# Recognizing a mixed helical surface with a nanobody

A surface that places charged groups beside hydrocarbon poses a problem for any binder. It must cover the nonpolar patches without stripping water from charges that it cannot pair. The site considered here, on a dinitrogenase iron-molybdenum cofactor protein from Peptococcaceae (possibly a single domain of it), combines such a helical face with a glycine-rich loop.

Target sequence: MAVSTGKRDLSGLVDDRFGRCPYFMLCDSDDVEGTAEWKDNPALASTGGAGIAAGEFLDREKVKVLITGSLGPNALRVVQASGVSAFSAPESMTVLESTRAWAKGSLSPITVAGQAHAGER

Starting nanobody: QVQLVETGGGLVQPGGSLRLSCTASGFTGIIYFMTWYRQAPGKQRELVAVILVVDGLTNYTDSVRGRFTISRDNTKNMVYLQMNSLKPEDTAVYYCNVRSADSWGQGTQVTVSS

Modelled complex:
């Protein structure tokens, strides 16, 4: 499981940006607090195609579930094509809260793209 | 066991071109991405180019964008890197990858020198 975030802490908020968030929290969904790891988003070094770079990173880390605020059109295409299940969480939610909401089935799947310009901010 | 064989490296002058090839075999499961990495002496391995298998969407690290082109053969498990306008800073061992980074080939040396 991966969660887009701006802080290396479970109390950090979900980040709206999949391709441009500073960090991902990676964990086993069965033990979030005991397996939480923090990774820099490698796509930040890229001026274009950040969605495919972040998508490749998630595939390399064997991530099957993504929690993020939104996905731009290119990022949604990459996530759908790479077998990752993506879910939306509001930026008011902490990383830990988002994982608990996902486990309860409270998060909506991302099936339509957000506006890339709006999501980049 | 996944086997990765990189070929096509060599010595070339600045401004020159090379075409790298990678043959992948022995993998199981679905491959979503094919990638090229490079490692210069004393540096960590870095991502150079990525291609999404299903539709050919690509991305590149900024230092090679516009000069390098990743492509694949849809009928074979082969990936290519066309390298144009080569610079001395492109000198590295180049590796392909078609799965997680748990398995690497020997790579192919690219040397750009006058």

Every structure and binding outcome described here was computed rather than measured. Residues are numbered sequentially along each chain, not by an antibody scheme.

The target's helices presented nonpolar Ile52, Val78 and Ala81 alongside acidic Glu56 and Asp59 and basic Arg60 and Arg77, while the loop contributed Ser46 through Gly49. In each round, a script made swaps in the parent, the best design up to that point, and the variant was compared with it.

## 1. L52E

The swap L52E, in CDR2, reduced predicted binding. The binder's Leu52 had rested against target Val78 and Ala81, whereas the glutamate variant could not be placed with confidence. A carboxylate is costly to dehydrate, and these nonpolar neighbors probably offered nothing in return.

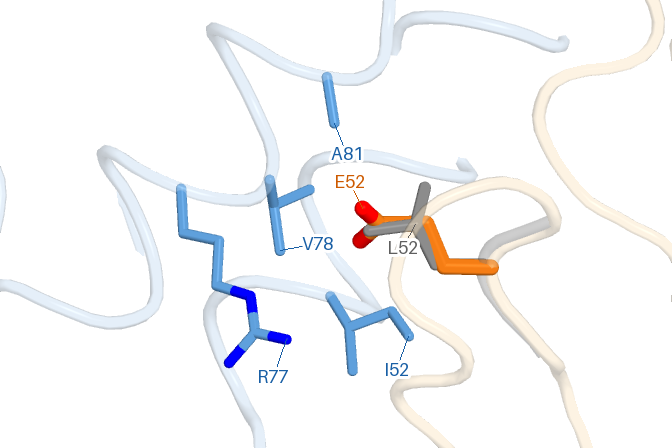
L52E overlaid on the parent's pose near target Ile52, Arg77, Val78 and Ala81, with the old side chain gray, the new one orange and target residues blue. Each close-up shows one of several predicted models, with close polar atoms joined by dashes; the text counts only contacts that most of the models share.

## 2. F33R

With F33R, in CDR1, predicted binding was weaker. The binder's Phe33 had spread across target Ile52, Gly55, Glu56, Asp59, Val78 and Ser82. No reliable pose emerged for arginine. Despite the nearby acids, a flexible cation may be a poor substitute for a flat, nonpolar ring.

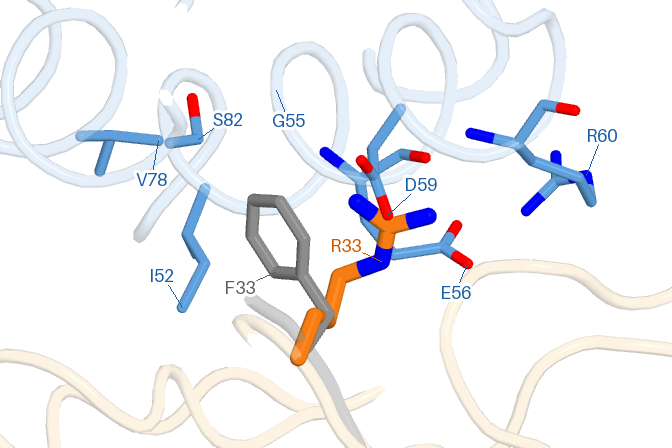
F33R overlaid on the parent's pose, with target Ile52, Gly55, Glu56, Asp59, Val78 and Ser82.

## 3. L52I

L52I ranked worse than the parent. The variant's placement was uncertain, so nothing could be said of what replaced leucine's contacts with target Val78 and Ala81. Isoleucine is similarly hydrophobic but branches closer to the backbone, which suggests that shape mattered here as well as polarity.

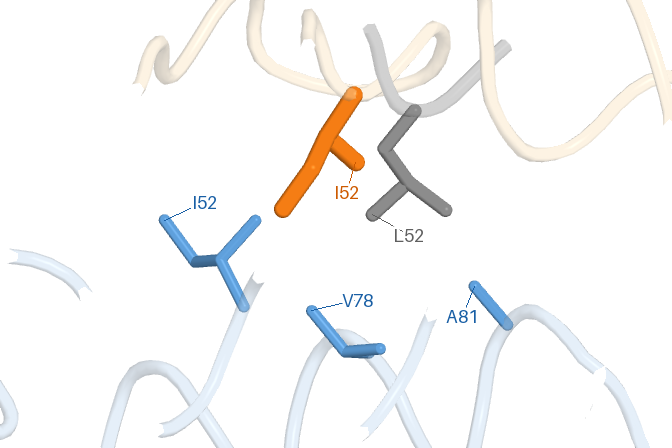
L52I beside target Ile52, Val78 and Ala81.

## 4. F33Y

Predicted affinity decreased with F33Y. Tyrosine retained the ring that had lain over the target's helices, yet the complex had no dependable pose. The added hydroxyl may have lacked room or a hydrogen-bond partner, although no contact could confirm this.

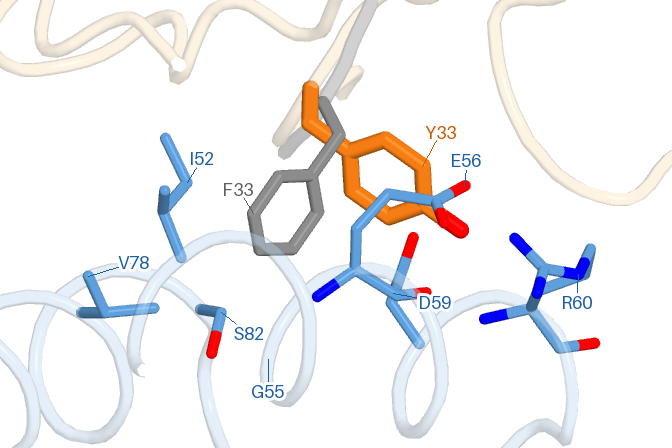
F33Y superimposed on the parent's pose, with target Ile52, Gly55, Glu56, Asp59, Val78 and Ser82.

## 5. Y32N+F33S

The paired swaps Y32N+F33S weakened predicted binding. In the parent, the binder's Tyr32 leaned on target Ala81 and Ser82, next to the broad footprint of its Phe33. With both rings replaced by small polar groups, the binding arrangement was unresolved. Lost contact area is a plausible cause, but it cannot be apportioned between the swaps.

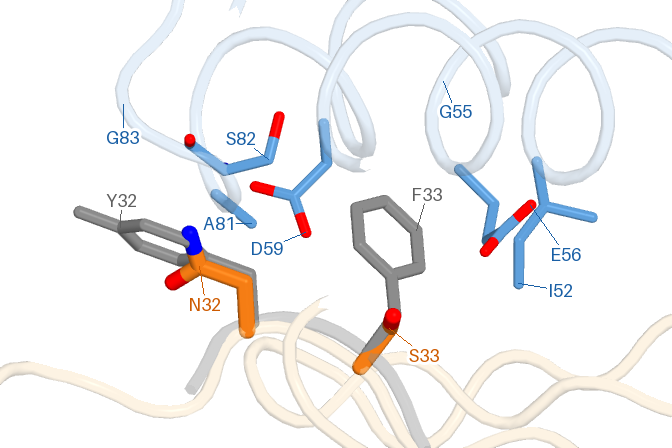
Y32N+F33S overlaid on the parent's pose, with target Ile52, Glu56, Asp59, Ala81 and Ser82.

## 6. L57F

L57F, in CDR2, ranked worse. The binder's Leu57 had lain against target Ile52, but the phenylalanine variant found no convincing orientation. A larger, stiffer side chain may have crowded this part of the interface.

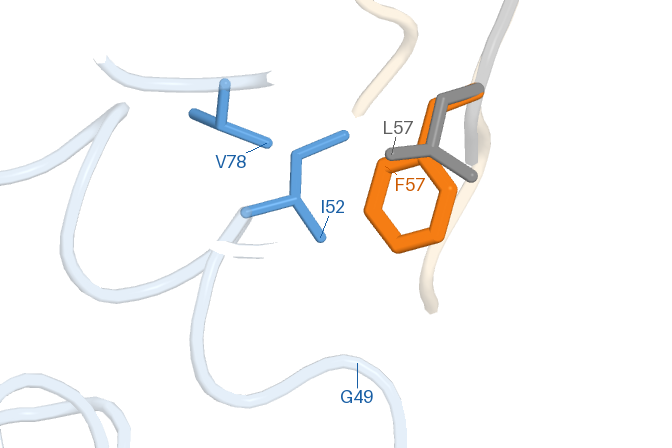
L57F laid over the parent's pose near target Gly49, Ile52 and Val78.

## 7. Y32N+A101S

Predicted binding was reduced by Y32N+A101S. The binder's Tyr32 had met target Ala81 and Ser82, and its Ala101, in CDR3, had met target Arg60. The variant yielded no trustworthy pose. Both swaps exchanged nonpolar surface for polar groups, but asparagine had again arrived with a companion, leaving its own effect unknown.

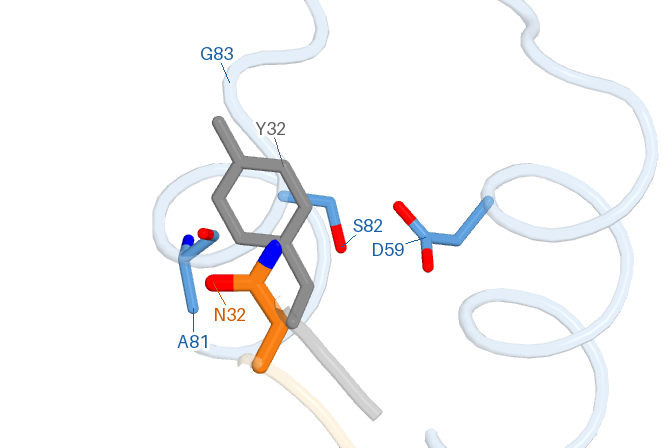
The Y32N swap of this pair, with target Asp59, Ala81, Ser82 and Gly83.

## 8. S100K

S100K, in CDR3, lowered predicted affinity. The binder's Ser100 had only grazed target Arg60, and the lysine variant's position remained uncertain. Repulsion is a reasonable inference, since the new positive charge would lie near target Arg60 and Lys62.

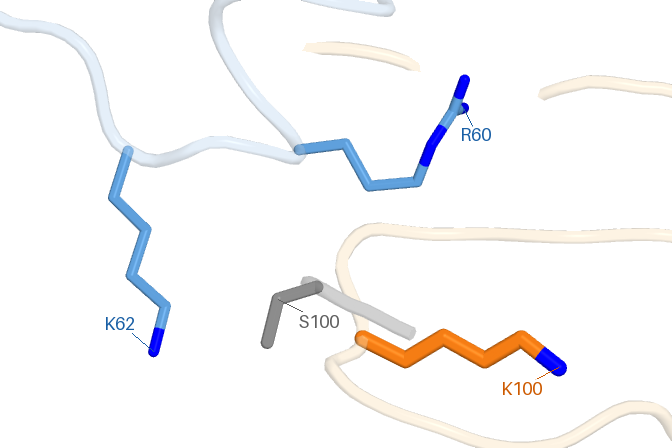
S100K near target Arg60 and Lys62.

## 9. N59W

With N59W, in CDR2, predicted binding was improved. The binder's Asn59 had hydrogen-bonded to target Ser46 and the backbone of Gly48 and Gly49, while contacting Gly49 and Ile52. Tryptophan kept the backbone bonds and those contacts, traded the Ser46 bond for packing, and reached target Ala53.

In the binder's framework, Asp62 gained a hydrogen bond and close contact with target Ser46, and Arg65 bonded to the backbone of target Gly48. Glycine leaves the main chain accessible, so this loop probably suited an indole, which offers both a broad face and a hydrogen-bond donor. The variant became the parent.

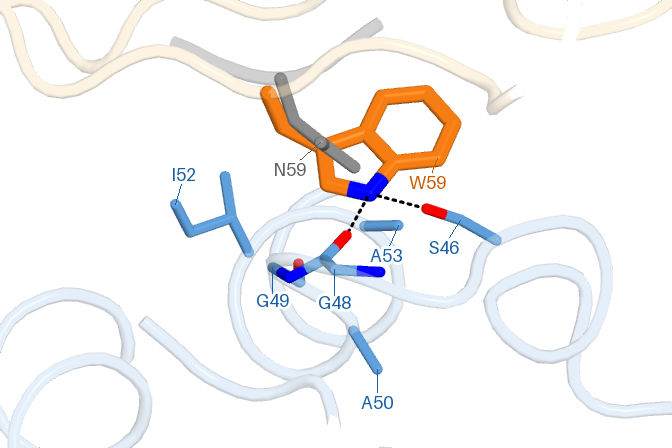
N59W with target Ser46, Gly48, Gly49, Ile52 and Ala53.

## 10. T35R

Predicted affinity increased greatly with T35R, in CDR1. The binder's Thr35 had simply rested against target Glu56. Arginine preserved that contact and formed salt bridges with target Glu56 and Asp59, while the binder's Tyr32 extended its contact to target Gly83.

There were losses too: the binder's Tyr37 gave up hydrogen bonds to target Glu56 and Arg60, and its Phe33 left target Val78. A long side chain able to pair with both acids, which lie about a helical turn apart, apparently more than compensated. T35R was carried forward alongside N59W.

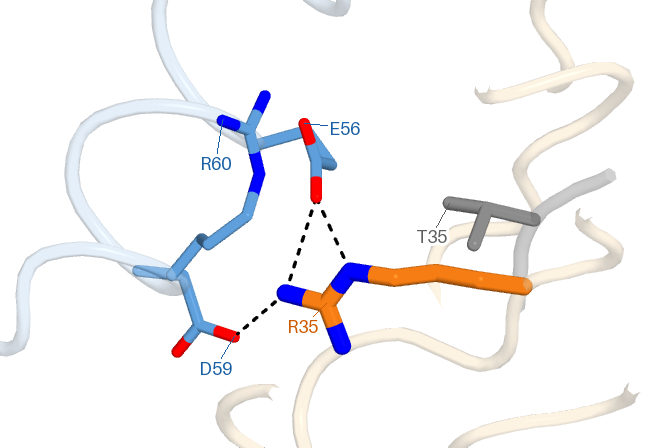
T35R with target Glu56, Asp59 and Arg60.

## 11. Y32L

The modelled interface deteriorated sharply with Y32L. The binder's Tyr32 had covered target Ala81, Ser82 and Gly83, but leucine reached only Ser82. Its neighbors shifted as well: binder Phe33 exchanged target Ser82 for Val78, and binder Leu52 lost target Ala81. The aromatic ring seems to have both covered these small residues and helped seat the adjoining side chains, a reading consistent with the earlier asparagine pairs.

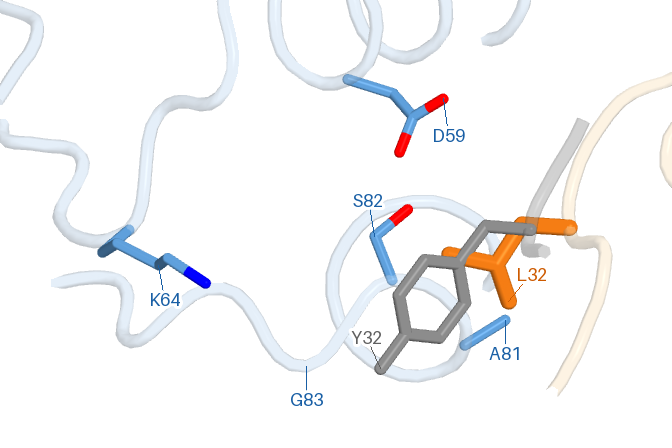
Y32L with target Asp59, Ala81, Ser82 and Gly83.

## 12. L52G

L52G made predicted binding weaker. Leucine's contacts with target Val78 and Ala81 disappeared, and glycine merely brushed target Ile52. The salt bridge from the binder's Asp55 to target Arg77 was also lost. Together with the glutamate and isoleucine results, this suggests that leucine supplied a well-shaped nonpolar filling that may also have steadied CDR2.

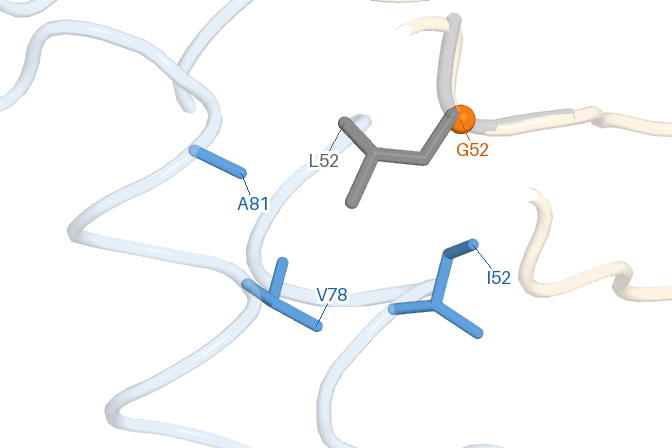
L52G beside target Ile52, Val78 and Ala81.

## 13. D55A+L57R

D55A+L57R ranked far worse than the parent. The binder's Asp55 had lain against target Arg77 and formed a salt bridge with it, while its Leu57 by now made only glancing contact with target Ile52 and Val78. The variant could not be reliably positioned. The pair removed a complementary charge and introduced a bulky cation near the target's arginine, and either change could have been responsible.

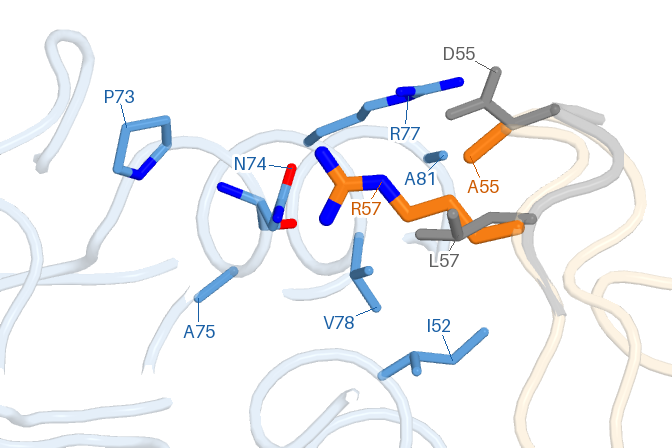
D55A+L57R overlaid on the parent's pose, with target Ile52, Asn74, Arg77, Val78 and Ala81.

## 14. L57G+T58V

Predicted binding was stronger with L57G+T58V. Neither position made substantial contact before or after. The binder's Gly57 skimmed target Ile52, no longer reaching Val78, and its Val58 skimmed target Gly49 as well as the Ile52 that threonine had brushed.

The clearer changes lay nearby. The binder's Val50 and Leu52 closed onto target Ile52, while its Asp55 lost packing against target Arg77 but kept the salt bridge. Less bulk at position 57 may have let CDR2 settle, which would fit the phenylalanine and arginine variants, though the contributions of glycine and valine were never separated. Both swaps entered the parent.

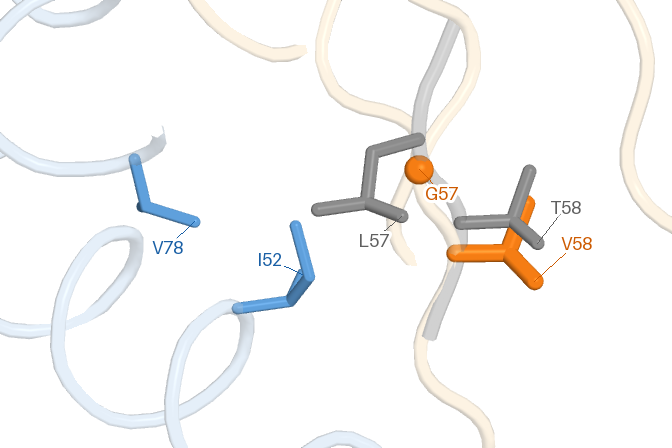
L57G+T58V near target Ile52 and Val78.

## 15. R99A

R99A, in CDR3, left predicted binding essentially unchanged. Neither arginine nor alanine maintained contact with the target, which probably explains why removing a large charged group mattered so little. The parent, with its Arg99, was retained.

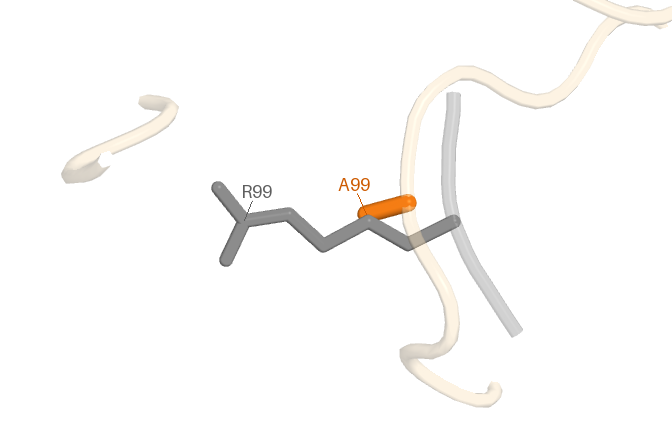
R99A, with no target residue close enough to be drawn.

## 16. R35H

With R35H, predicted affinity decreased steeply. Histidine still contacted target Glu56 and hydrogen-bonded to it, but arginine's salt bridges to Glu56 and Asp59 were gone. The binder's Val50 also lost contact with target Ile52. Histidine is shorter and mostly uncharged at neutral pH, so, like the original threonine, it probably lacked the reach and charge to engage both acids.

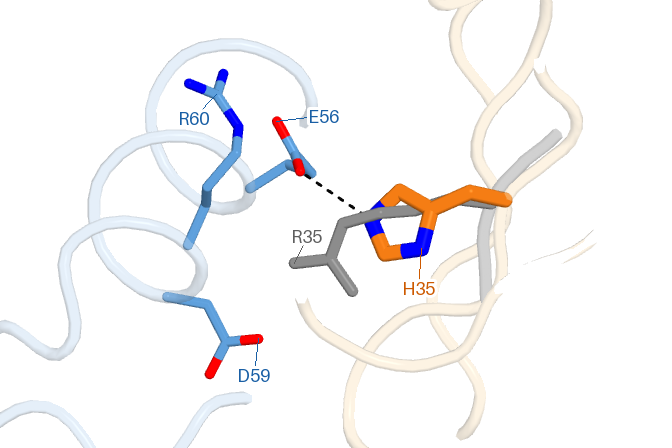
R35H with target Glu56, Asp59 and Arg60.

## The resulting design

The best design was the round 14 variant, carrying T35R+L57G+T58V+N59W. It ranked far better than the starting nanobody, although its predicted interface was only moderately confident.

Final sequence: QVQLVETGGGLVQPGGSLRLSCTASGFTGIIYFMRWYRQAPGKQRELVAVILVVDGGVWYTDSVRGRFTISRDNTKNMVYLQMNSLKPEDTAVYYCNVRSADSWGQGTQVTVSS

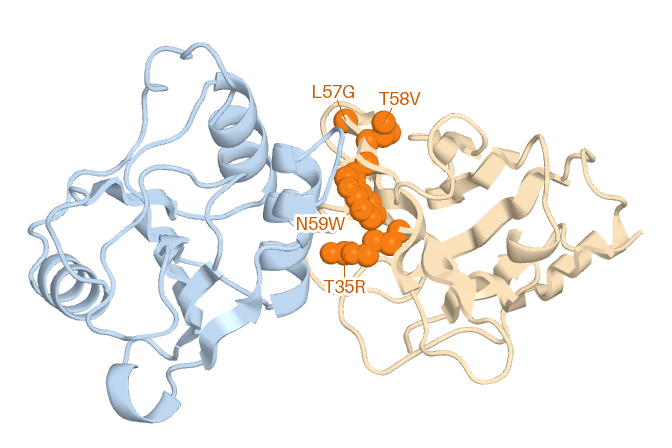
The final complex, with the target pale blue, the binder pale orange and side chains that differ from the start shown as orange spheres.

## What the predictions favor at this site

The predictions favored a long cation at binder position 35, where arginine paired with target Glu56 and Asp59. At position 59 they favored tryptophan, which in the final model lay against target Gly49, Ile52 and Ala53 and hydrogen-bonded to Ser46. Beside it, the binder's Asp62 and Arg65 bonded to target Thr47, though neither was varied.

Across the helices, the preferred binder residues were aromatic Tyr32 over target Ala81 to Gly83, Phe33 over target Gly55, Glu56, Asp59 and Ser82, and Leu52 among target Ile52, Val78 and Ala81. An acid at binder position 55 complemented target Arg77, and Gly57 with Val58 was favored, although the evidence for these came from paired swaps.

The models argued against a short or neutral residue at binder position 35, loss of the ring at 32, bulk at 57, and lysine at 100 near the target's basic residues. At positions 33 and 52, even close chemical relatives reduced predicted binding, suggesting that this surface asks for a precise shape as well as the appropriate polarity.